The target is a plasmid stabilization protein from an unclassified Algoriphagus, possibly a single domain of it.

Target sequence: MKVIWSKKAISDYHSIIDYLIMNWSESSAEKFIDQVLVKIHLIKTHPEAFEKTNFKKVSKMVITKQITLFFRVSKSRVYLFRFWNNYQNPEKLSL

Starting binder, a nanobody (both chains are numbered sequentially): EVQLVESGGGLVQAGGSLRLSCVASGIDISDAMLAWYRQPPGNERDWVATIIDDSTYYADSVKGRFTVSRDNAKNTLYLQMNSLEPEDTATYYCWDPLSFIWGQGTLVTVSS

The two are predicted to dock like this:
Amino acid sequence: MKVIWSKKAISDYHSIIDYLIMNWSESSAEKFIDQVLVKIHLIKTHPEAFEKTNFKKVSKMVITKQITLFFRVSKSRVYLFRFWNNYQNPEKLSL
Amino acid sequence: EVQLVESGGGLVQAGGSLRLSCVASGIDISDAMLAWYRQPPGNERDWVATIIDDSTYYADSVKGRFTVSRDNAKNTLYLQMNSLEPEDTATYYCWDPLSFIWGQGTLVTVSS
Repeated sequence: MKVIWSKKAISDYHSIIDYLIMNWSESSAEKFIDQVLVKIHLIKTHPEAFEKTNFKKVSKMVITKQITLFFRVSKSRVYLFRFWNNYQNPEKLSL
Repeated sequence: EVQLVESGGGLVQAGGSLRLSCVASGIDISDAMLAWYRQPPGNERDWVATIIDDSTYYADSVKGRFTVSRDNAKNTLYLQMNSLEPEDTATYYCWDPLSFIWGQGTLVTVSS
């Protein structure tokens, strides 16, 4: 099952890594990267097991306490839309 | 064992161009997400560009001036840097998030 990253998802991913390196440590960024890998694997093996959202055909999964991944599984592909900081204003979320 | 080795850095005048290379061993780059980061002197490491499959992504500060590419036969990632500005002065690193491996870096100095 192939994983497809949106432009926003790539930007979010690197912004989170930069934030963690600058404000915490490289070890913290490594843990985030590890969690993303683990959670994408869970999506590939259990594609229907995750909470659906109000956005049509979009599911979500917690990566860390602060970060939620928004994604869709379609035609044997996993589409990653956003890595969202849970403490941000939810009205700024666009998929 | 994964290794990433950057090269191609040097001194260049503003407005000039430079091409960086990152030779990988121990991984097949054709299937990997690979990124370029840079660390300006005395500052934090910043994301520059990412390549995944056939798709490329850029930080706003370099969009339109930098191009990331790869040559799968040589297992090599490239960063073509055009219209260089003094603000582009940094040590440039290639990075494999999946193996958590950074290269040793290559210094780019842009003089005015």

Every structure and every change in binding here is computed, not measured.

Is predicted binding lost with the binder swaps M33F in CDR1 and Y57W in CDR2?

Result: Yes, it declines. In the starting design, which serves as the template, M33 rests against target W5 and Y13, while Y57 hydrogen-bonds to the W5 backbone and lies against K7 and I10. The variant has no reliable modelled placement. Bulkier rings may crowd this surface, but neither swap can be blamed separately.

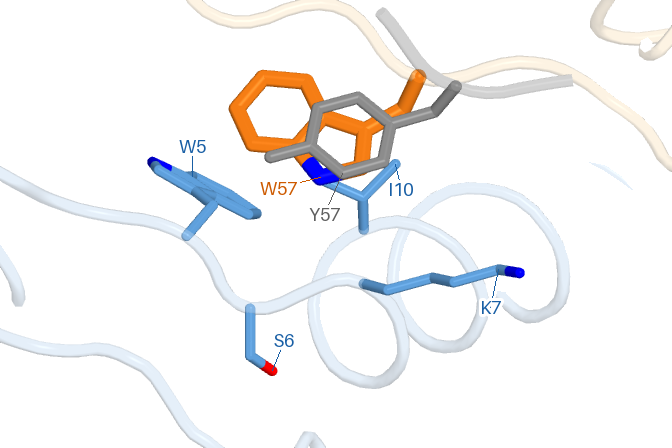
Y57W beside target W5, S6, K7 and I10, with the old side chain gray, the new one orange and the target's residues blue. Here and below, any dashes link polar atoms that lie close in one sampled model; the text counts only contacts that most of the models share.

How does D53R, in CDR2, fare against the target compared with the template?

Result: It is predicted to fare worse. D53 only grazes target K2, and with arginine no dependable complex emerges. Putting a positive charge beside a lysine is a plausible cause.

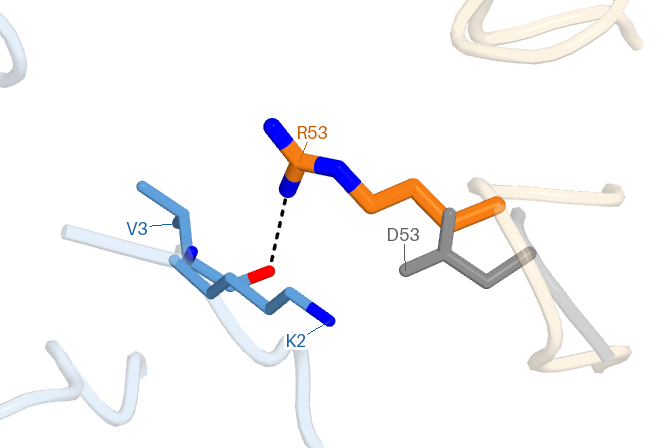
D53R with target K2 and V3.

Does T50Y, in CDR2, make a stronger binder, a weaker binder or no change?

Result: A weaker binder, as modelled. T50 sits against target I10 and hydrogen-bonds to H14. The tyrosine variant's position is uncertain, perhaps because the ring cannot fit where the compact threonine does.

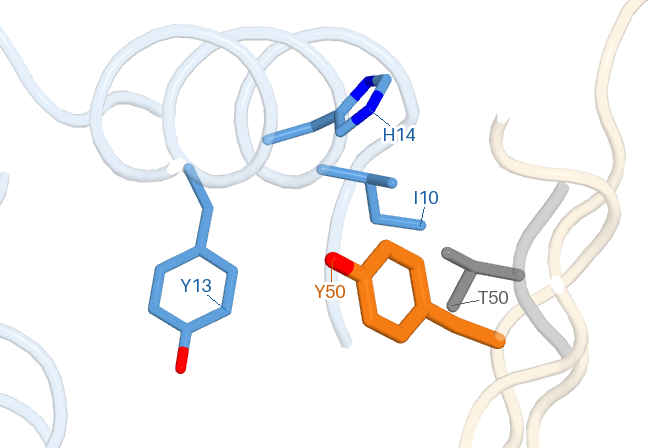
T50Y with target I10, Y13 and H14.

Suppose I order the CDR3 variant F100A. Should it bind better or worse than the template?

Result: Worse; predicted binding drops. F100 covers target E30 and I33, and the alanine variant finds no convincing fit. A methyl group probably leaves too much of that helix surface uncovered.

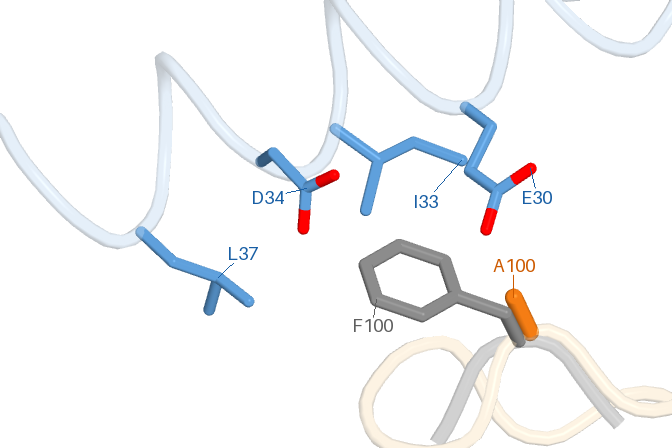
F100A, laid onto the earlier design's pose, with target E30, I33, D34 and L37.

Is predicted binding lost with S99N in CDR3?

Result: Yes, it weakens. S99 has no lasting contact with the target, yet the asparagine variant cannot be placed reliably. The contacts do not explain this.

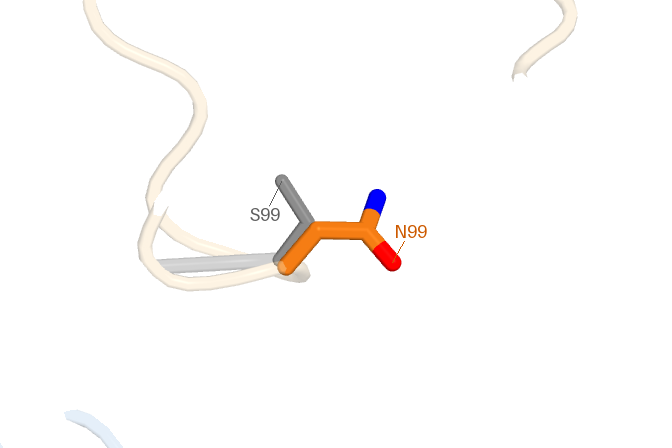
S99N, with no target residue close enough to be drawn.

How does a design with T50N in CDR2 and P97M in CDR3 compare with the template?

Result: It fares worse in the prediction. T50 normally engages target I10 and H14, while P97 just brushes Y13 and I33. The new complex is uncertain. Asparagine lacks the methyl group that may suit I10, but either swap could be responsible.

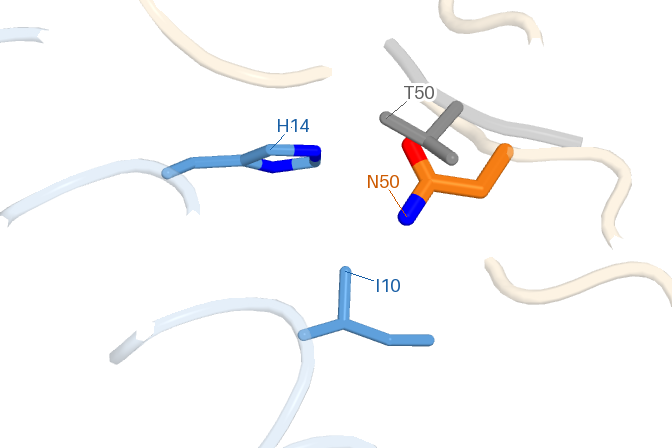
T50N with target I10 and H14.

Where does F100R belong: stronger binder, weaker binder or no change?

Result: Weaker binder, by prediction. Arginine could in principle pair with target E30, but no trustworthy arrangement replaces the ring's contacts with E30 and I33. Together with F100A, this suggests that the spot favors a sizeable nonpolar side chain.

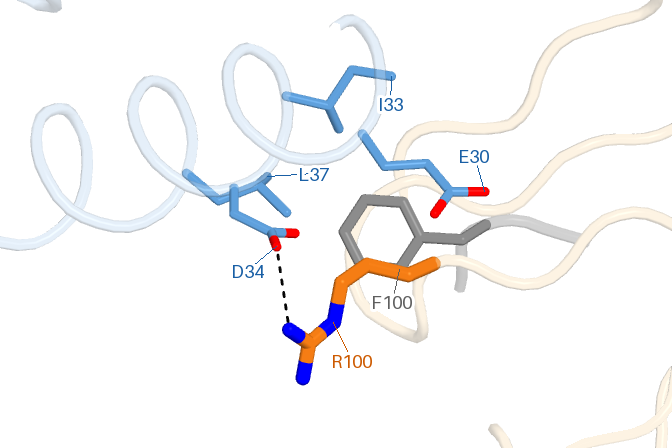
F100R with target E30, I33, D34 and L37.

I'm considering D53E. Is it expected to bind better or worse than the template?

Result: Neither; it is about the same. Glutamate keeps the negative charge and, despite its extra length, only grazes target K2 as aspartate does. The starting design remains the template.

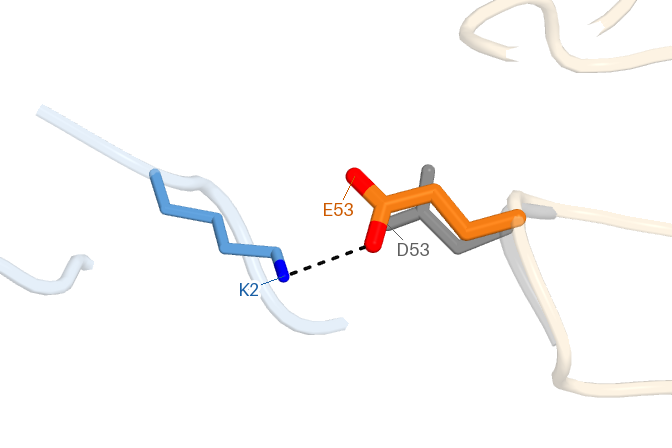
D53E with target K2.

Is predicted binding lost when D53E is combined with Y57A?

Result: No, it is gained, and this design becomes the template. A57 gives up the tyrosine's hydrogen bond to the target W5 backbone but still touches K7 and I10. Binder S55 now bonds to that backbone, the backbone of binder T56 bonds to K7, and E53 settles against K2. Framework residue E44 leaves target M22. Since D53E alone changes little, the likely explanation is that removing the ring lets CDR2 lie closer.

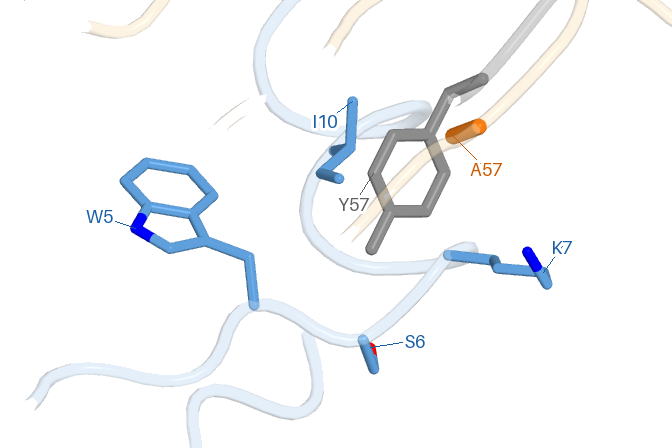
Y57A with target W5, S6, K7 and I10.

How does A35N in CDR1 fare against the new template?

Result: It is predicted to fare far worse. A35 lies at the edge of contact with target H14, and the asparagine variant has no dependable placement. There may be little room here for a larger, polar group.

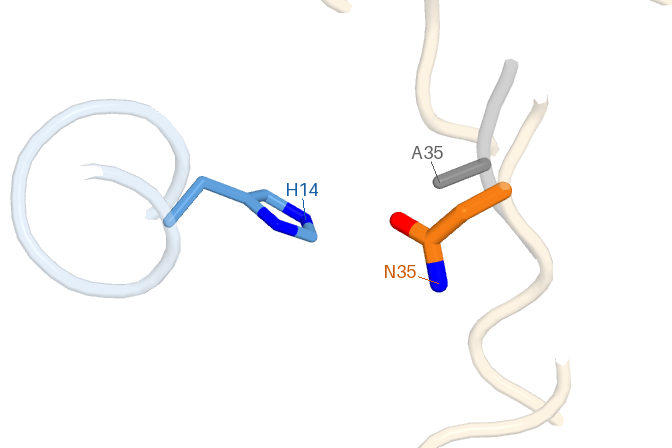
A35N with target H14.

Is P97L a stronger binder, a weaker binder or no change?

Result: A much stronger binder in the model, and the new template. Where proline only skims target Y13 and I33, leucine presses against H14. Binder F100 also reaches target D34, although E53 loses its close contact with K2. The branched, nonpolar side chain probably fills space against the helix that proline leaves open.

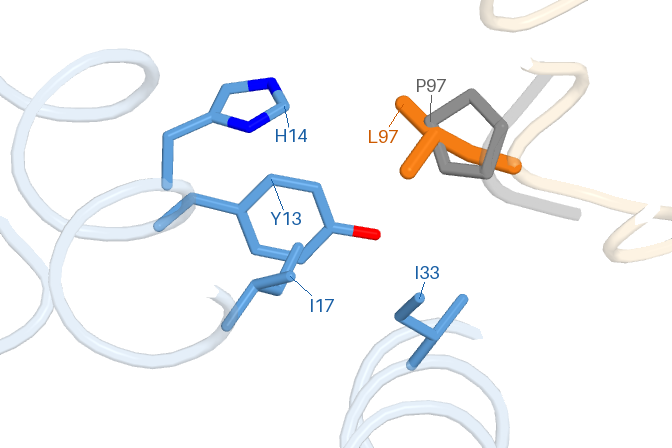
P97L with target Y13, H14, I17 and I33.

If I order A35N together with the CDR2 swap D54H, should binding be better or worse?

Result: Worse; predicted binding drops sharply. In the template, A35 is near target H14 and D54 forms a salt bridge with K2. The variant yields no credible complex. Histidine removes the negative charge behind that bridge, but A35N is already very damaging alone, so the effect of D54H is unknown.

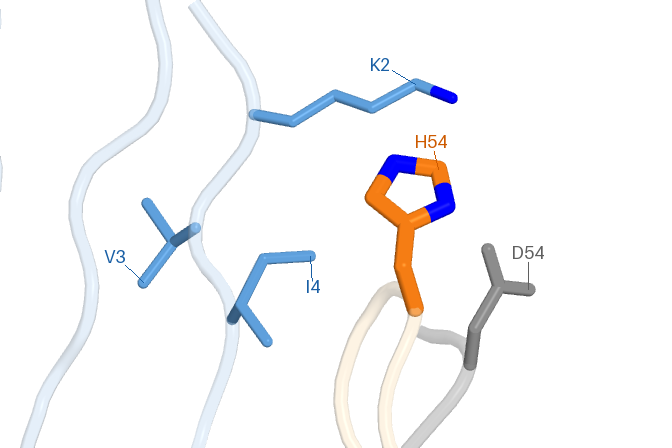
D54H with target K2, V3 and I4.

Is predicted binding lost with A57Y, which restores the original tyrosine?

Result: Yes, it declines steeply. Alanine touches target K7 and I10, whereas tyrosine touches W5 and I10 and reclaims the hydrogen bond to the W5 backbone. Binder S55 loses its hold on W5, T50 no longer rests against H14, and binder K63 comes near the like charge of target K7. This isolates the value of a small residue at 57, which seems to let the neighboring loop reach the target.

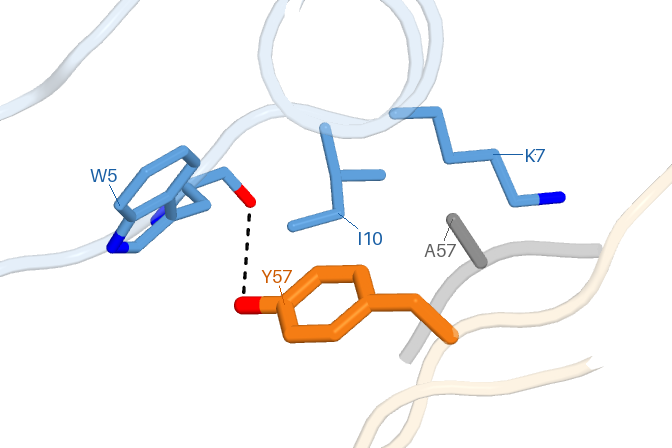
A57Y with target W5, K7 and I10.

How does L97H fare compared with the template?

Result: It is expected to fare worse. Leucine's contact with target H14 gives way to a hydrogen bond with Y13 and contacts with Y13 and L37. Binder R45 gains a salt bridge to E26 and E53 meets K2, but D54 loses its bridge to K2. Binder Y37 lets go of target D18, which the like-charged binder D46 now approaches. The new polar bonds apparently do not make up for leucine's nonpolar fit.

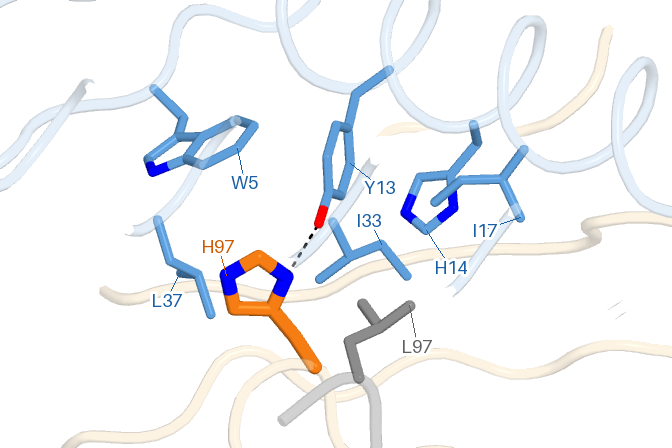
L97H with target W5, Y13, H14, I17, I33 and L37.

Which bin does the CDR2 swap S55T fall into: stronger, weaker or unchanged?

Result: A stronger binder by prediction, so it becomes the template. Threonine keeps serine's hydrogen bond to the target W5 backbone and moves its packing from W5 to K7 and I10, plausibly through the added methyl group. Binder E53 gains a salt bridge with K2, Y37 trades target D18 for I17, and M33 loses contact with Y13.

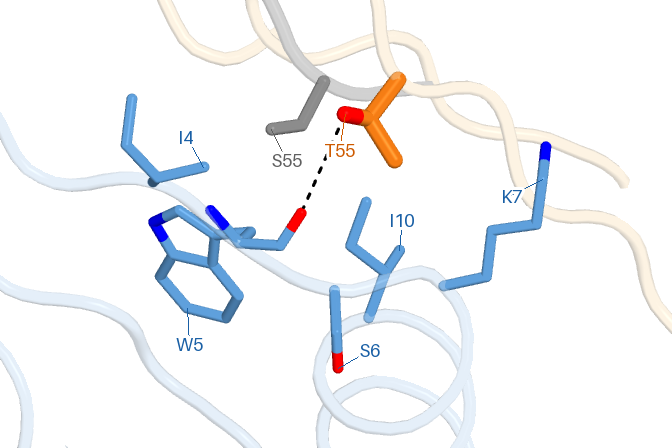
S55T with target I4, W5, S6, K7 and I10.

I'm deciding whether to order F100W. Is it predicted to bind better or worse than the template?

Result: Much worse. Tryptophan keeps phenylalanine's contacts with target E30 and I33 but misses D34. Hydrogen bonds also vanish from binder T55 to the W5 backbone, from T56 to K7 and from W102 to E26. The larger ring may push the whole binder out of alignment.

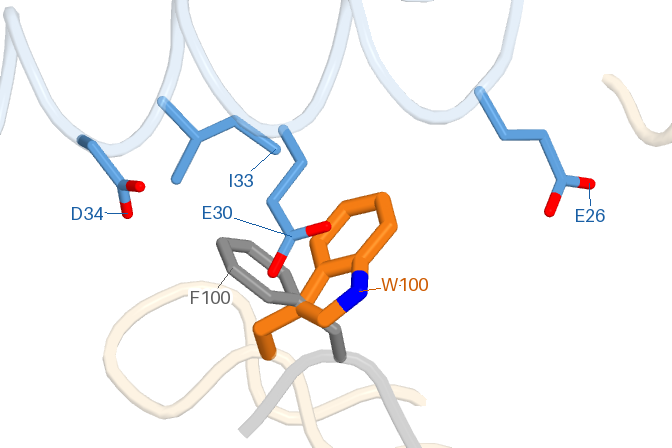
F100W with target E26, E30, I33 and D34.

Is predicted binding lost with L98K in CDR3?

Result: No, it is roughly preserved. L98 leans on target L37, while lysine makes no lasting contact, and binder M33 regains Y13. The L37 contact therefore seems dispensable. The template keeps its leucine.

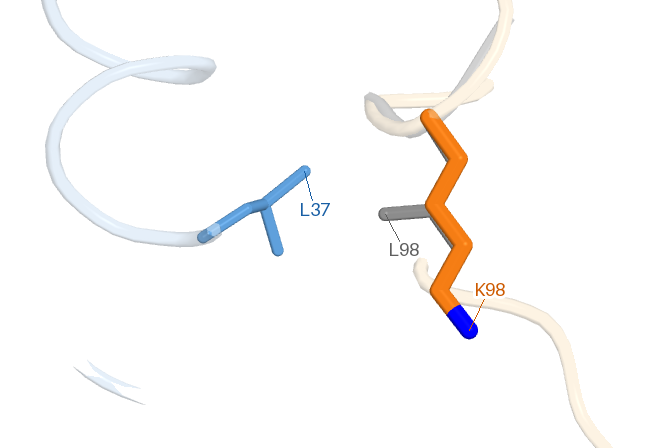
L98K with target L37.

How does L97P, a return to the original proline, fare against the template?

Result: It fares far worse in the model. Leucine here lies against target H14 and I33, while proline makes only glancing contact with Y13 and I33. Binder Y37 loses I17, W47 loses its hydrogen bond to H14, and T55 loses its bond to the W5 backbone. New contacts from M33 to Y13 and from F100 to E26 do not compensate. Leucine appears to help seat the entire interface.

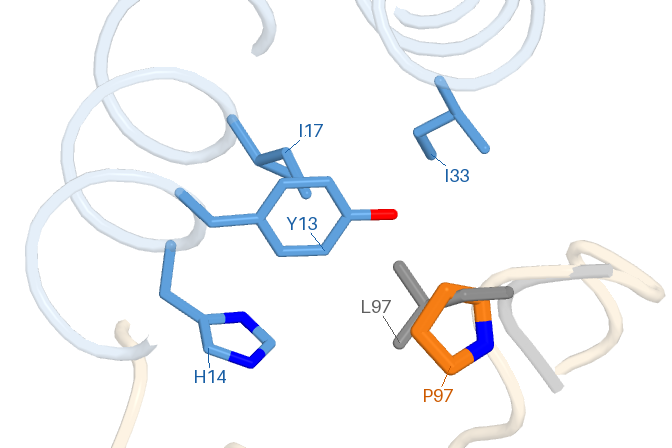
L97P with target Y13, H14, I17 and I33.

The best design overall carries D53E, S55T, Y57A and P97L. It is predicted to bind far better than the starting design, with a confidently modelled interface.

Final sequence: EVQLVESGGGLVQAGGSLRLSCVASGIDISDAMLAWYRQPPGNERDWVATIIEDTTAYADSVKGRFTVSRDNAKNTLYLQMNSLEPEDTATYYCWDLLSFIWGQGTLVTVSS

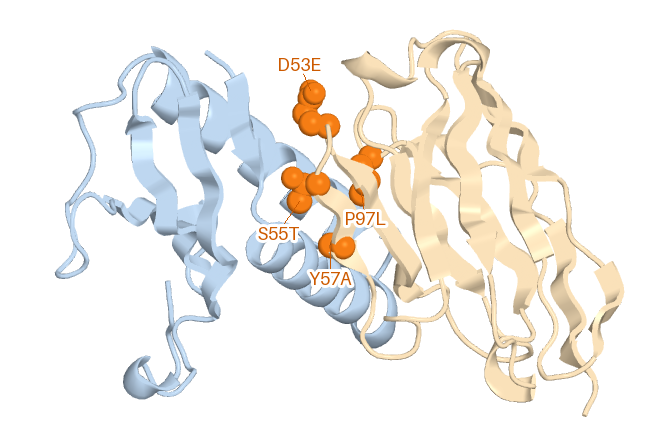
The whole final complex, with the target pale blue, the binder pale orange and the side chains that differ from the start as orange spheres.

What does this target want from a binder? The predictions favor nonpolar cover for the helical surface around target H14, I17 and I33. Binder W95, L97 and F100 provide it, with leucine preferred to proline or histidine at 97, and phenylalanine to alanine, arginine or tryptophan at 100. Binder Y37, W47 and T50 surround target H14 with hydrogen bonds, and W102 bonds to target E26. Position 98 tolerates lysine.

Around target W5, K7 and I10, the predictions favor a compact CDR2. Alanine at 57 appears to make room for T55 to bond to the W5 backbone and for T56 to bond to K7, while binder M33 and I52 rest against W5. An acidic residue at 53 suits target K2. The swaps to avoid, on these predictions, are tyrosine at 50 or 57, arginine at 53, and asparagine at 35 or 99.